Our target is a DcrB-related protein from an unclassified Myxococcus, possibly just one domain of it. Here is its sequence: MSPRNSLRHGALTLSLPEGWQDTSQVIALGPEDGGFRPSVVVSVEPVKPSETAQQLAARMLSSIQQHAQSLTLLSERQVTHGDKVGVQREYILTLQGARIAQLQFCTVKEGMGLTFTFSQREDRFRATRAVGEAVFAQARVGGALEATPPRLGFIRA

The site is a largely hydrophobic stretch of strands beside a helix, edged by loops. Against it we have this nanobody: QVQLVESGGGLVQAGGSLRLSCAASGRTSGLLRMGWFRQAPGKEREFVAAIGLRVGSTYYADSVKGRFTISRDNAKNTVYLQMNSLKPEDTAVYYCAATAFPAPVHEEELYAYWGQGTQVTVSS

Structure prediction before any mutation:
């Protein structure tokens, strides 16, 4: 049985048993910057075959707007990052008195919705947003399931 | 818009156990994660544990791994923190928090909602 369900981190690929789900959170943290560590988080979820990147982005924004005390949308546009086409937006959240900027890119590939989110303090965002975009542009999606060990492989903690 | 109510704190001897609960009410649709932070006297608040509300992934601070277990009851919009093998160092006010924003689990600035906190005191 070929693995159709796997988790990948760098050179590590795990074949998951039937019915198991990849629940890993892919996080990259930057150096501390004025008491805040910028980050990129990648979220993965299954989507219906007809769901577009625009629809995924719209429902993500709806949830964020529902729960933010204040949200200022700075931009939203279609973007291509390598072979990934999707919707990218920039916004400022006000939460607990802190102002956090997020650069977010939503794309759909092979039935999976992918959301890349770069987070930074508002006052550092303009100077550092290109770092987040570079991470999005360099990300590779799919394609590493060949020669995966049997489904009883080890799980990294 | 979302209220979080903690319960289950108290005084316990070292080596003992407590179970904390956090009930979420209000407009909980779209929440992605709930978790626990704690603050000991004179210290900064620190991450303890979190659970994803969509898939159920769990995350723990190194200091509590193997001793604490986070779980959830989706029907009740409630998360639990089972705290075993408690140590005096675990003494703190424990806060429940929730977020709808993609973010690292320990980034407290991106948690939208916070409970009032419940005191846990571990005596030697």
């Amino acid at each position: 049985m070929s693995p159709r369900n796997s988790l990948r981190h760098g050179a590590l690929t795990l074949s998951l048993p039937e019915g198991w789900q990849d629940t890993s959170q892919v996080i990259a943290l930057g150096p501390e910057d004025g008491g805040f560590r910028p980050s990129v988080v990648v979220s993965v979820e299954p989507v219906k075959p007809s769901e577009t990147a625009q629809q995924l982005a719209a429902r993500m924004l709806s949830s964020i707007q529902q729960h933010a005390q204040s949200l200022t949308l700075l931009s939203e546009r279609q973007v291509t990052h390598g072979d990934k086409v999707g919707v990218q937006r920039e916004y400022i959240l006000t939460l607990q008195g802190a102002r956090i900027a997020q650069l977010q890119f939503c794309t759909v590939k092979e039935g999976m919705g992918l959301t890349f989110t770069f987070s930074q303090r508002e006052d550092r965002f303009r100077a550092t947003r290109a770092v987040g975009e570079a991470v999005f542009a360099q990300a590779r999606v799919g394609g590493a399931l060949e020669a995966t060990p049997p489904r009883l492989g080890f799980i990294r903690a | 818009q979302v209220q979080l109510v903690e319960s289950g704190g108290g005084l316990v001897q070292a080596g003992g156990s407590l179970r904390l609960s956090c009930a979420a009410s209000g407009r909980t649709s779209g929440l992605l994660r709930m978790g626990w932070f704690r603050q000991a006297p004179g210290k900064e608040r620190e991450f303890v544990a979190a659970i994803g509300l969509r898939v159920g992934s769990t995350y723990y601070a190194d200091s509590v791994k193997g001793r604490f277990t986070i779980s959830r009851d989706n029907a009740k919009n409630t998360v639990y923190l089972q705290m075993n093998s408690l140590k005096p160092e675990d003494t703190a006010v424990y806060y429940c928090a929730a977020t709808a924003f993609p973010a690292p689990v320990h980034e407290e600035e991106l948690y939208a909602y916070w409970g009032q906190g419940t005191q846990v005191t571990v005596s030697s």

Numbering runs sequentially along each chain, not by an antibody scheme. At the outset, the binder's CDR3 lies across target strand residues such as I27, V41, L93 and L95, CDR1 meets the helix around H67, and CDR2 reaches Q25 and E45.

All structures and binding changes here are computed predictions, not measurements. We compare each mutant with its parent, the best design so far.

## Y113R

As for Y113R, in CDR3, the binder ends up with worse predicted binding. The tyrosine rests against target H67 and hydrogen-bonds to it, whereas the arginine mutant cannot be placed reliably. Arginine can form hydrogen bonds too, but perhaps cannot replace the ring. We keep the tyrosine.

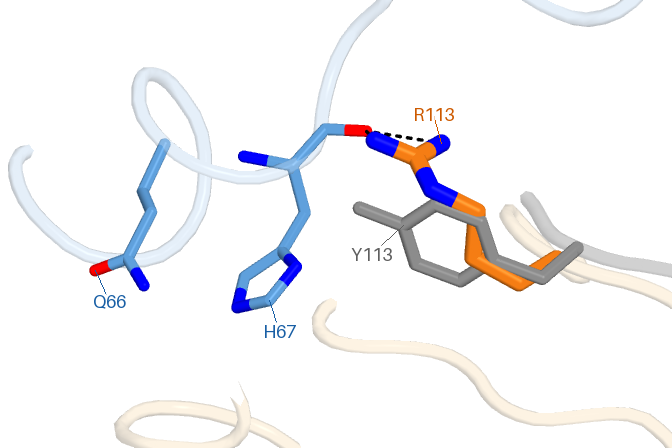
Y113R beside target Q66 and H67, with the old side chain gray, the new one orange and target residues blue. Each close-up shows one of several predicted models, with close polar atoms joined by dashes; the description keeps to bonds found in a majority of the models.

## L110F

The predicted effect of L110F, also in CDR3, is improved target engagement. Leucine contacts only target I100, while phenylalanine also reaches F36, L95 and S119, probably filling this mostly hydrophobic patch better. Elsewhere, binder V105 picks up target Q25, and binder R27 and W114 lose their packing on target Q66 and Q96, respectively. This mutant becomes the parent.

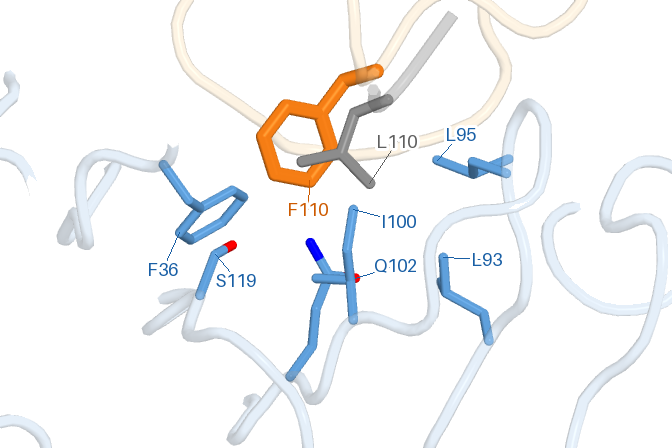
L110F among target F36, L93, L95, I100, Q102 and S119.

## Y111T

With Y111T, next door, the modelled binder appears to hold the target less tightly. Y111 hydrogen-bonds through its backbone to target Q96, which threonine only grazes, so the ring may help position the loop. Binder R27 regains target Q66, but binder V55 and V105 lose target E45 and Q25, respectively. The parent stays.

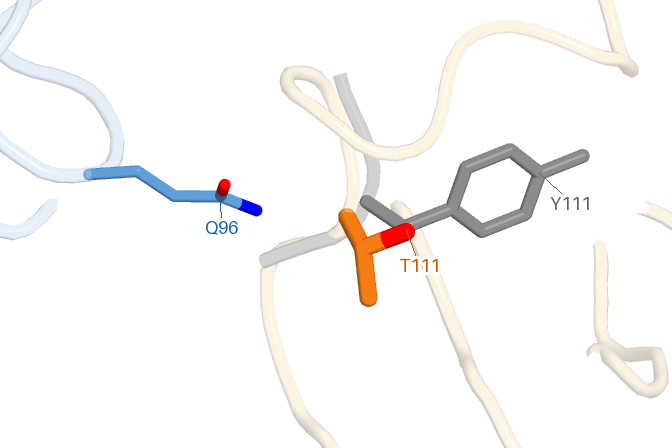
Y111T next to target Q96.

## R27Y

As for R27Y, in CDR1, predicted binding ends up worse. Arginine merely brushes target Q66 and H67, while tyrosine lies against Q66 and hydrogen-bonds to it. That sounds like a gain, so the contacts don't explain this result. We keep R27.

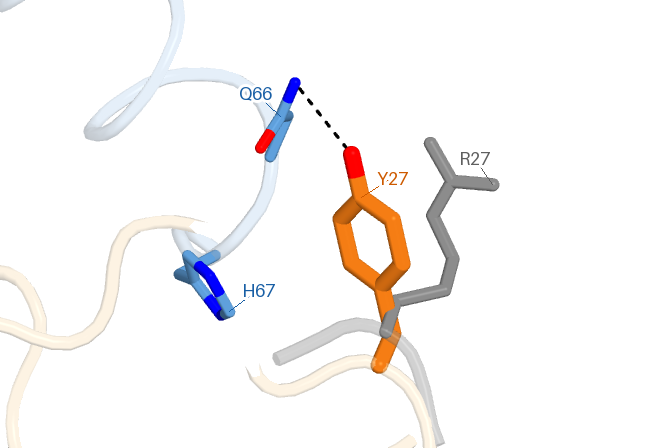
R27Y beside target Q66 and H67.

## P104L/E109D

The computed effect of P104L/E109D, both in CDR3, is greatly reduced engagement. In the parent, P104 sits on target I27, S39 and V41, and E109 skims target G35, L95 and Q96. The mutant has no dependable placement. Losing a rigid, well-packed proline is a plausible cause, but we cannot separate the mutations. Neither is kept.

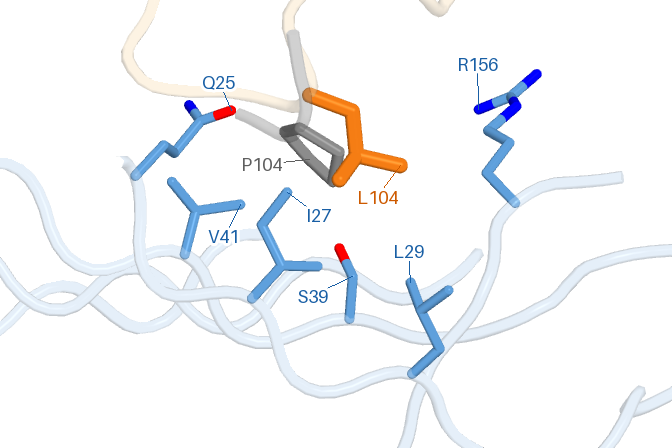
P104L among target Q25, I27, L29, S39 and V41.

## F110I

With F110I, the binder is predicted to bind far less tightly. The parent's ring covers target F36, L95, I100 and S119, and with isoleucine the binding arrangement becomes uncertain. Hydrophobicity alone seems insufficient at this CDR3 position, and F110 stays.

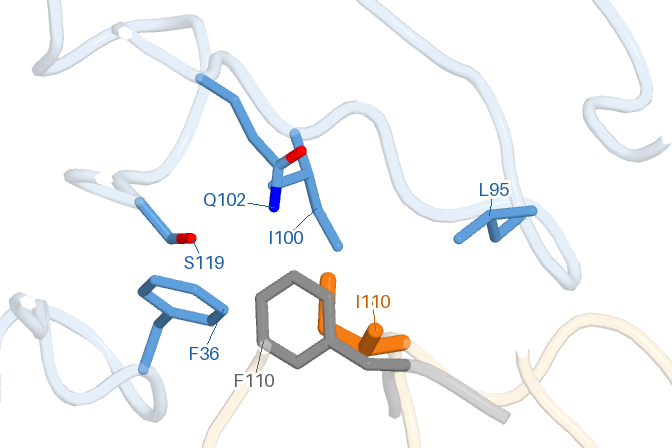
F110I among target F36, L95, I100, Q102 and S119.

## F110V

As for F110V, the binder ends up far worse in predicted binding. Again, no reliable arrangement replaces the ring's contacts. Valine and isoleucine both branch close to the backbone, so they may lack the reach or strain the loop. We keep phenylalanine.

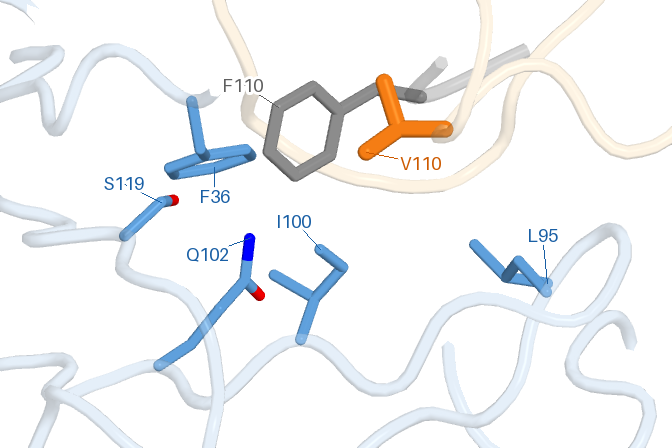
F110V among target F36, L95, I100, Q102 and S119.

## G52R/F101I

The modelled effect of G52R/F101I is improved engagement. In CDR2, glycine has no lasting contact, while arginine hydrogen-bonds to the backbone of target T23 and V44. In CDR3, isoleucine retains phenylalanine's packing on target I64, L93 and L95 but gives up H67 and A68. Binder G30 and A100 also gain contact with target S63.

Arginine's reach may add a polar anchor while isoleucine preserves the hydrophobic fit, though neither is tested alone. Both go into the new parent.

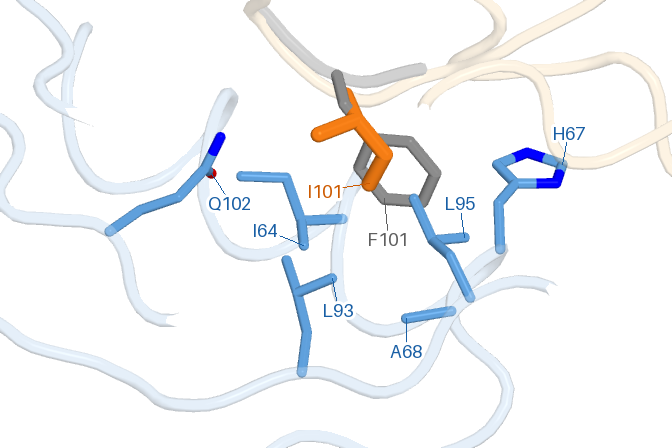
F101I among target I64, H67, A68, L93, L95 and Q102.

## F110L

With F110L, the modelled binder appears to bind less tightly. Leucine holds on to target L95 and I100 but loses F36 and S119. The preference for the larger ring thus survives the mutations elsewhere, and F110 remains.

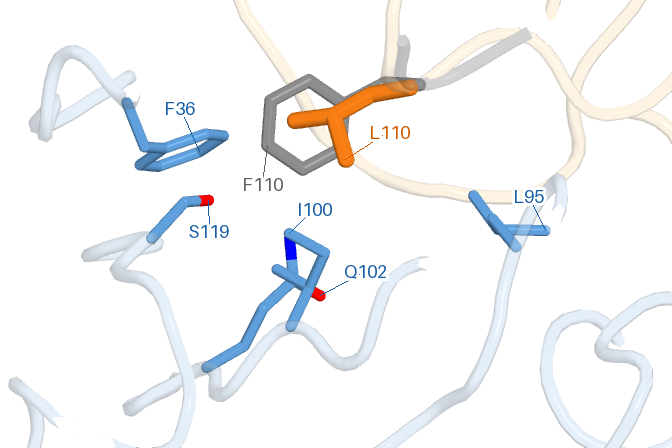
F110L among target F36, L95, I100, Q102 and S119.

## E108R

As for E108R, in CDR3, the binder is expected to bind about as well as before. Either residue hydrogen-bonds to target Q96 through its own backbone, which may be why reversing the side chain's charge matters so little. The parent keeps E108.

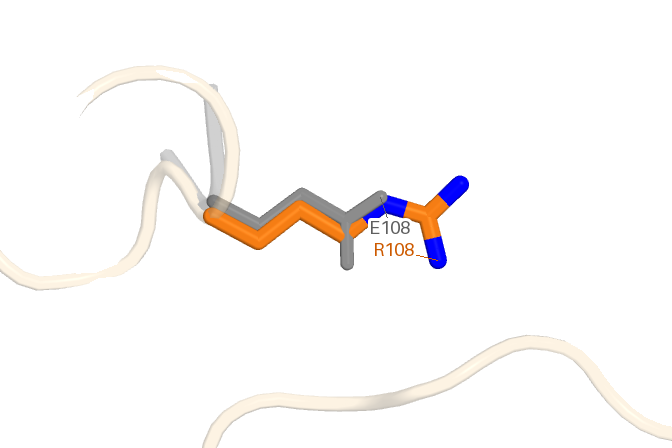
E108R, with no target residue near enough to draw.

## A103G

The predicted effect of A103G, in CDR3, is improved engagement. Alanine here only grazes target Q25 and V41, whereas glycine makes a backbone hydrogen bond to Q25. Binder L32, I101 and H106 gain packing on target M60, A68 and I27, respectively, although binder F110 loses target I100. Removing the methyl group may let the loop settle more comfortably. We carry G103 forward.

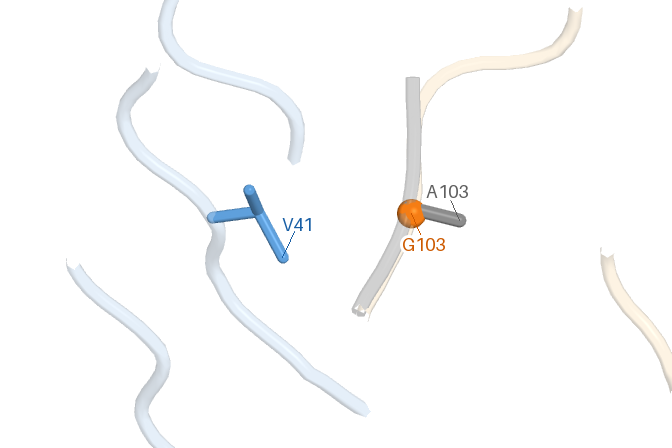
A103G next to target V41.

## Y113L

With Y113L, the binder is predicted to hold the target far less tightly. Leucine offers neither the ring nor the hydroxyl that tyrosine brings to target H67, and the mutant's position is uncertain. Together with Y113R, this suggests that aromatic packing and hydrogen bonding are useful here in combination. Y113 stays.

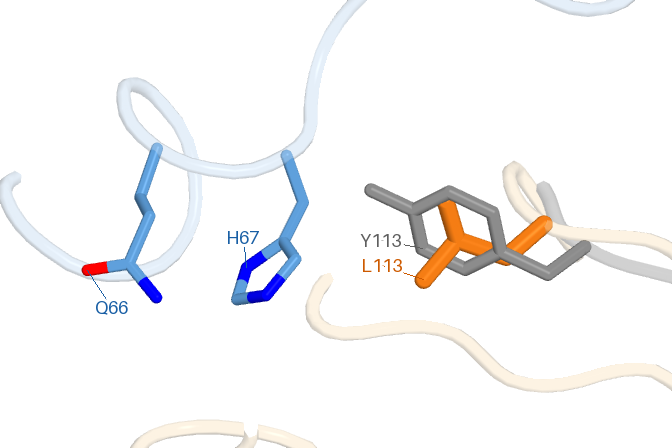
Y113L beside target Q66 and H67.

## A100L

As for A100L, in CDR3, computed binding ends up far worse. Alanine nestles against S63 and H67 on the target helix, and the leucine mutant yields no trustworthy arrangement. There is probably too little room for it, and we keep alanine.

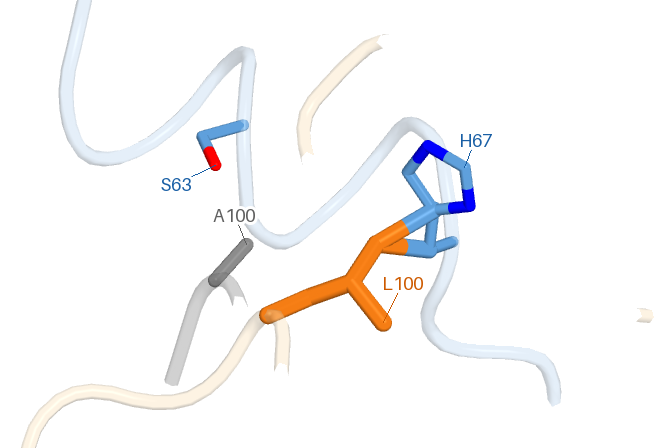
A100L beside target S63 and H67.

## S57R

For S57R, in CDR2, predicted engagement is comparable to the parent's. Serine hydrogen-bonds to the backbone and side chain of target T23, while arginine just brushes T23 and S24. Binder R52 gains a salt bridge to target E45, but binder L32 loses target M60, and binder E108 loses its bond to target Q96. Gains and losses may cancel. The parent is unchanged.

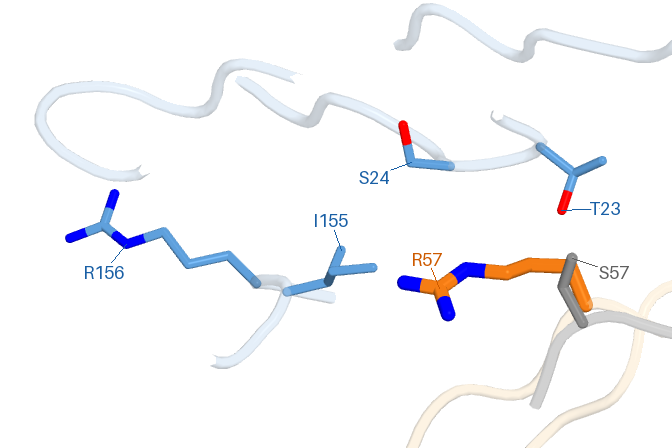
S57R near target T23, S24, I155 and R156.

## E109L

With E109L, in CDR3, the modelled binder appears to bind more tightly. Glutamate hardly engages target L95 and Q96, whereas leucine settles against F36, L95 and I100. A nonpolar side chain presumably suits this patch better than a charge that needs water around it. Binder G103 loses its hydrogen bond to target Q25, yet this mutant becomes the parent.

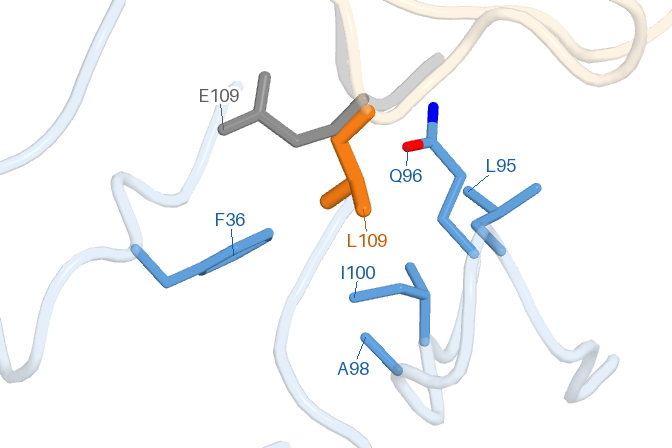
E109L among target F36, L95, Q96, A98 and I100.

## I101K/G103L

The computed effect of I101K/G103L is sharply reduced engagement. In the parent's CDR3, I101 lies against target I64, A68, L93 and L95, and G103 skims target Q25 and V41. The mutant cannot be positioned with confidence. Lysine may bury a charge, leucine may crowd the loop, or both. We keep neither.

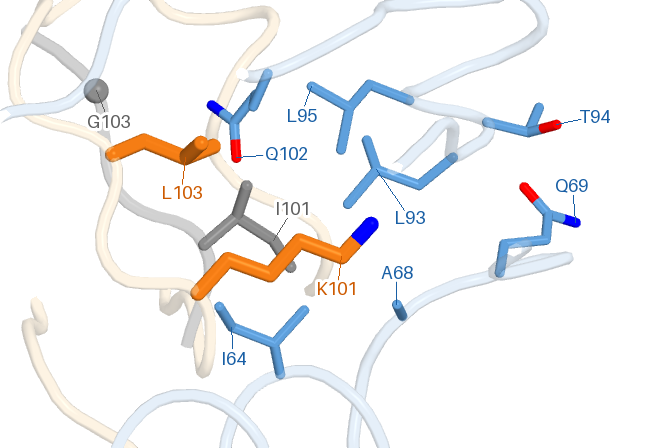
I101K/G103L laid onto the parent's pose, with target I64, A68, L93, L95 and Q102.

## What this target wants

The best design carries G52R/F101I/A103G/E109L/L110F. It is predicted to bind far better than the starting nanobody, with a confidently modelled interface.

Here is its sequence: QVQLVESGGGLVQAGGSLRLSCAASGRTSGLLRMGWFRQAPGKEREFVAAIRLRVGSTYYADSVKGRFTISRDNAKNTVYLQMNSLKPEDTAVYYCAATAIPGPVHEELFYAYWGQGTQVTVSS

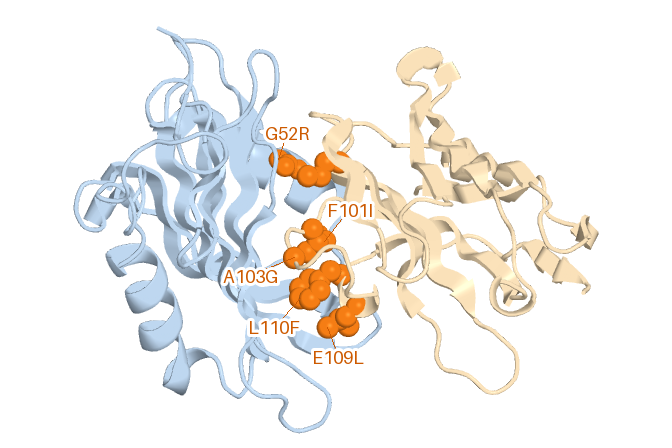
The whole final complex, with the target pale blue, the binder pale orange and side chains that differ from the start as orange spheres.

So what do the predictions favor? First, a hydrophobic CDR3 of the proper shape. Binder positions 109 and 110 do best as leucine and phenylalanine, together covering target F36, L95, I100 and S119. Binder I101 supplies nonpolar packing between the target's helix and strands. Binder P102, never varied, rests on target I64 and T117, and binder P104 on target I27, S39 and V41.

Second, they favor small residues nearby, alanine at binder position 100 and glycine at 103, along with tyrosines at 111 and 113, which meet target Q96 and H67, respectively. In CDR2, R52 reaches the target backbone, though its predicted benefit is seen only together with I101. Binder positions 57 and 108 tolerate arginine without gaining from it.

Finally, the predictions argue against smaller aliphatic residues at binder position 110, especially isoleucine or valine, and against bulk at 100, tyrosine at 27, and the replacements tried at 111 and 113. They also strongly disfavor P104L/E109D and I101K/G103L, each judged only as a pair.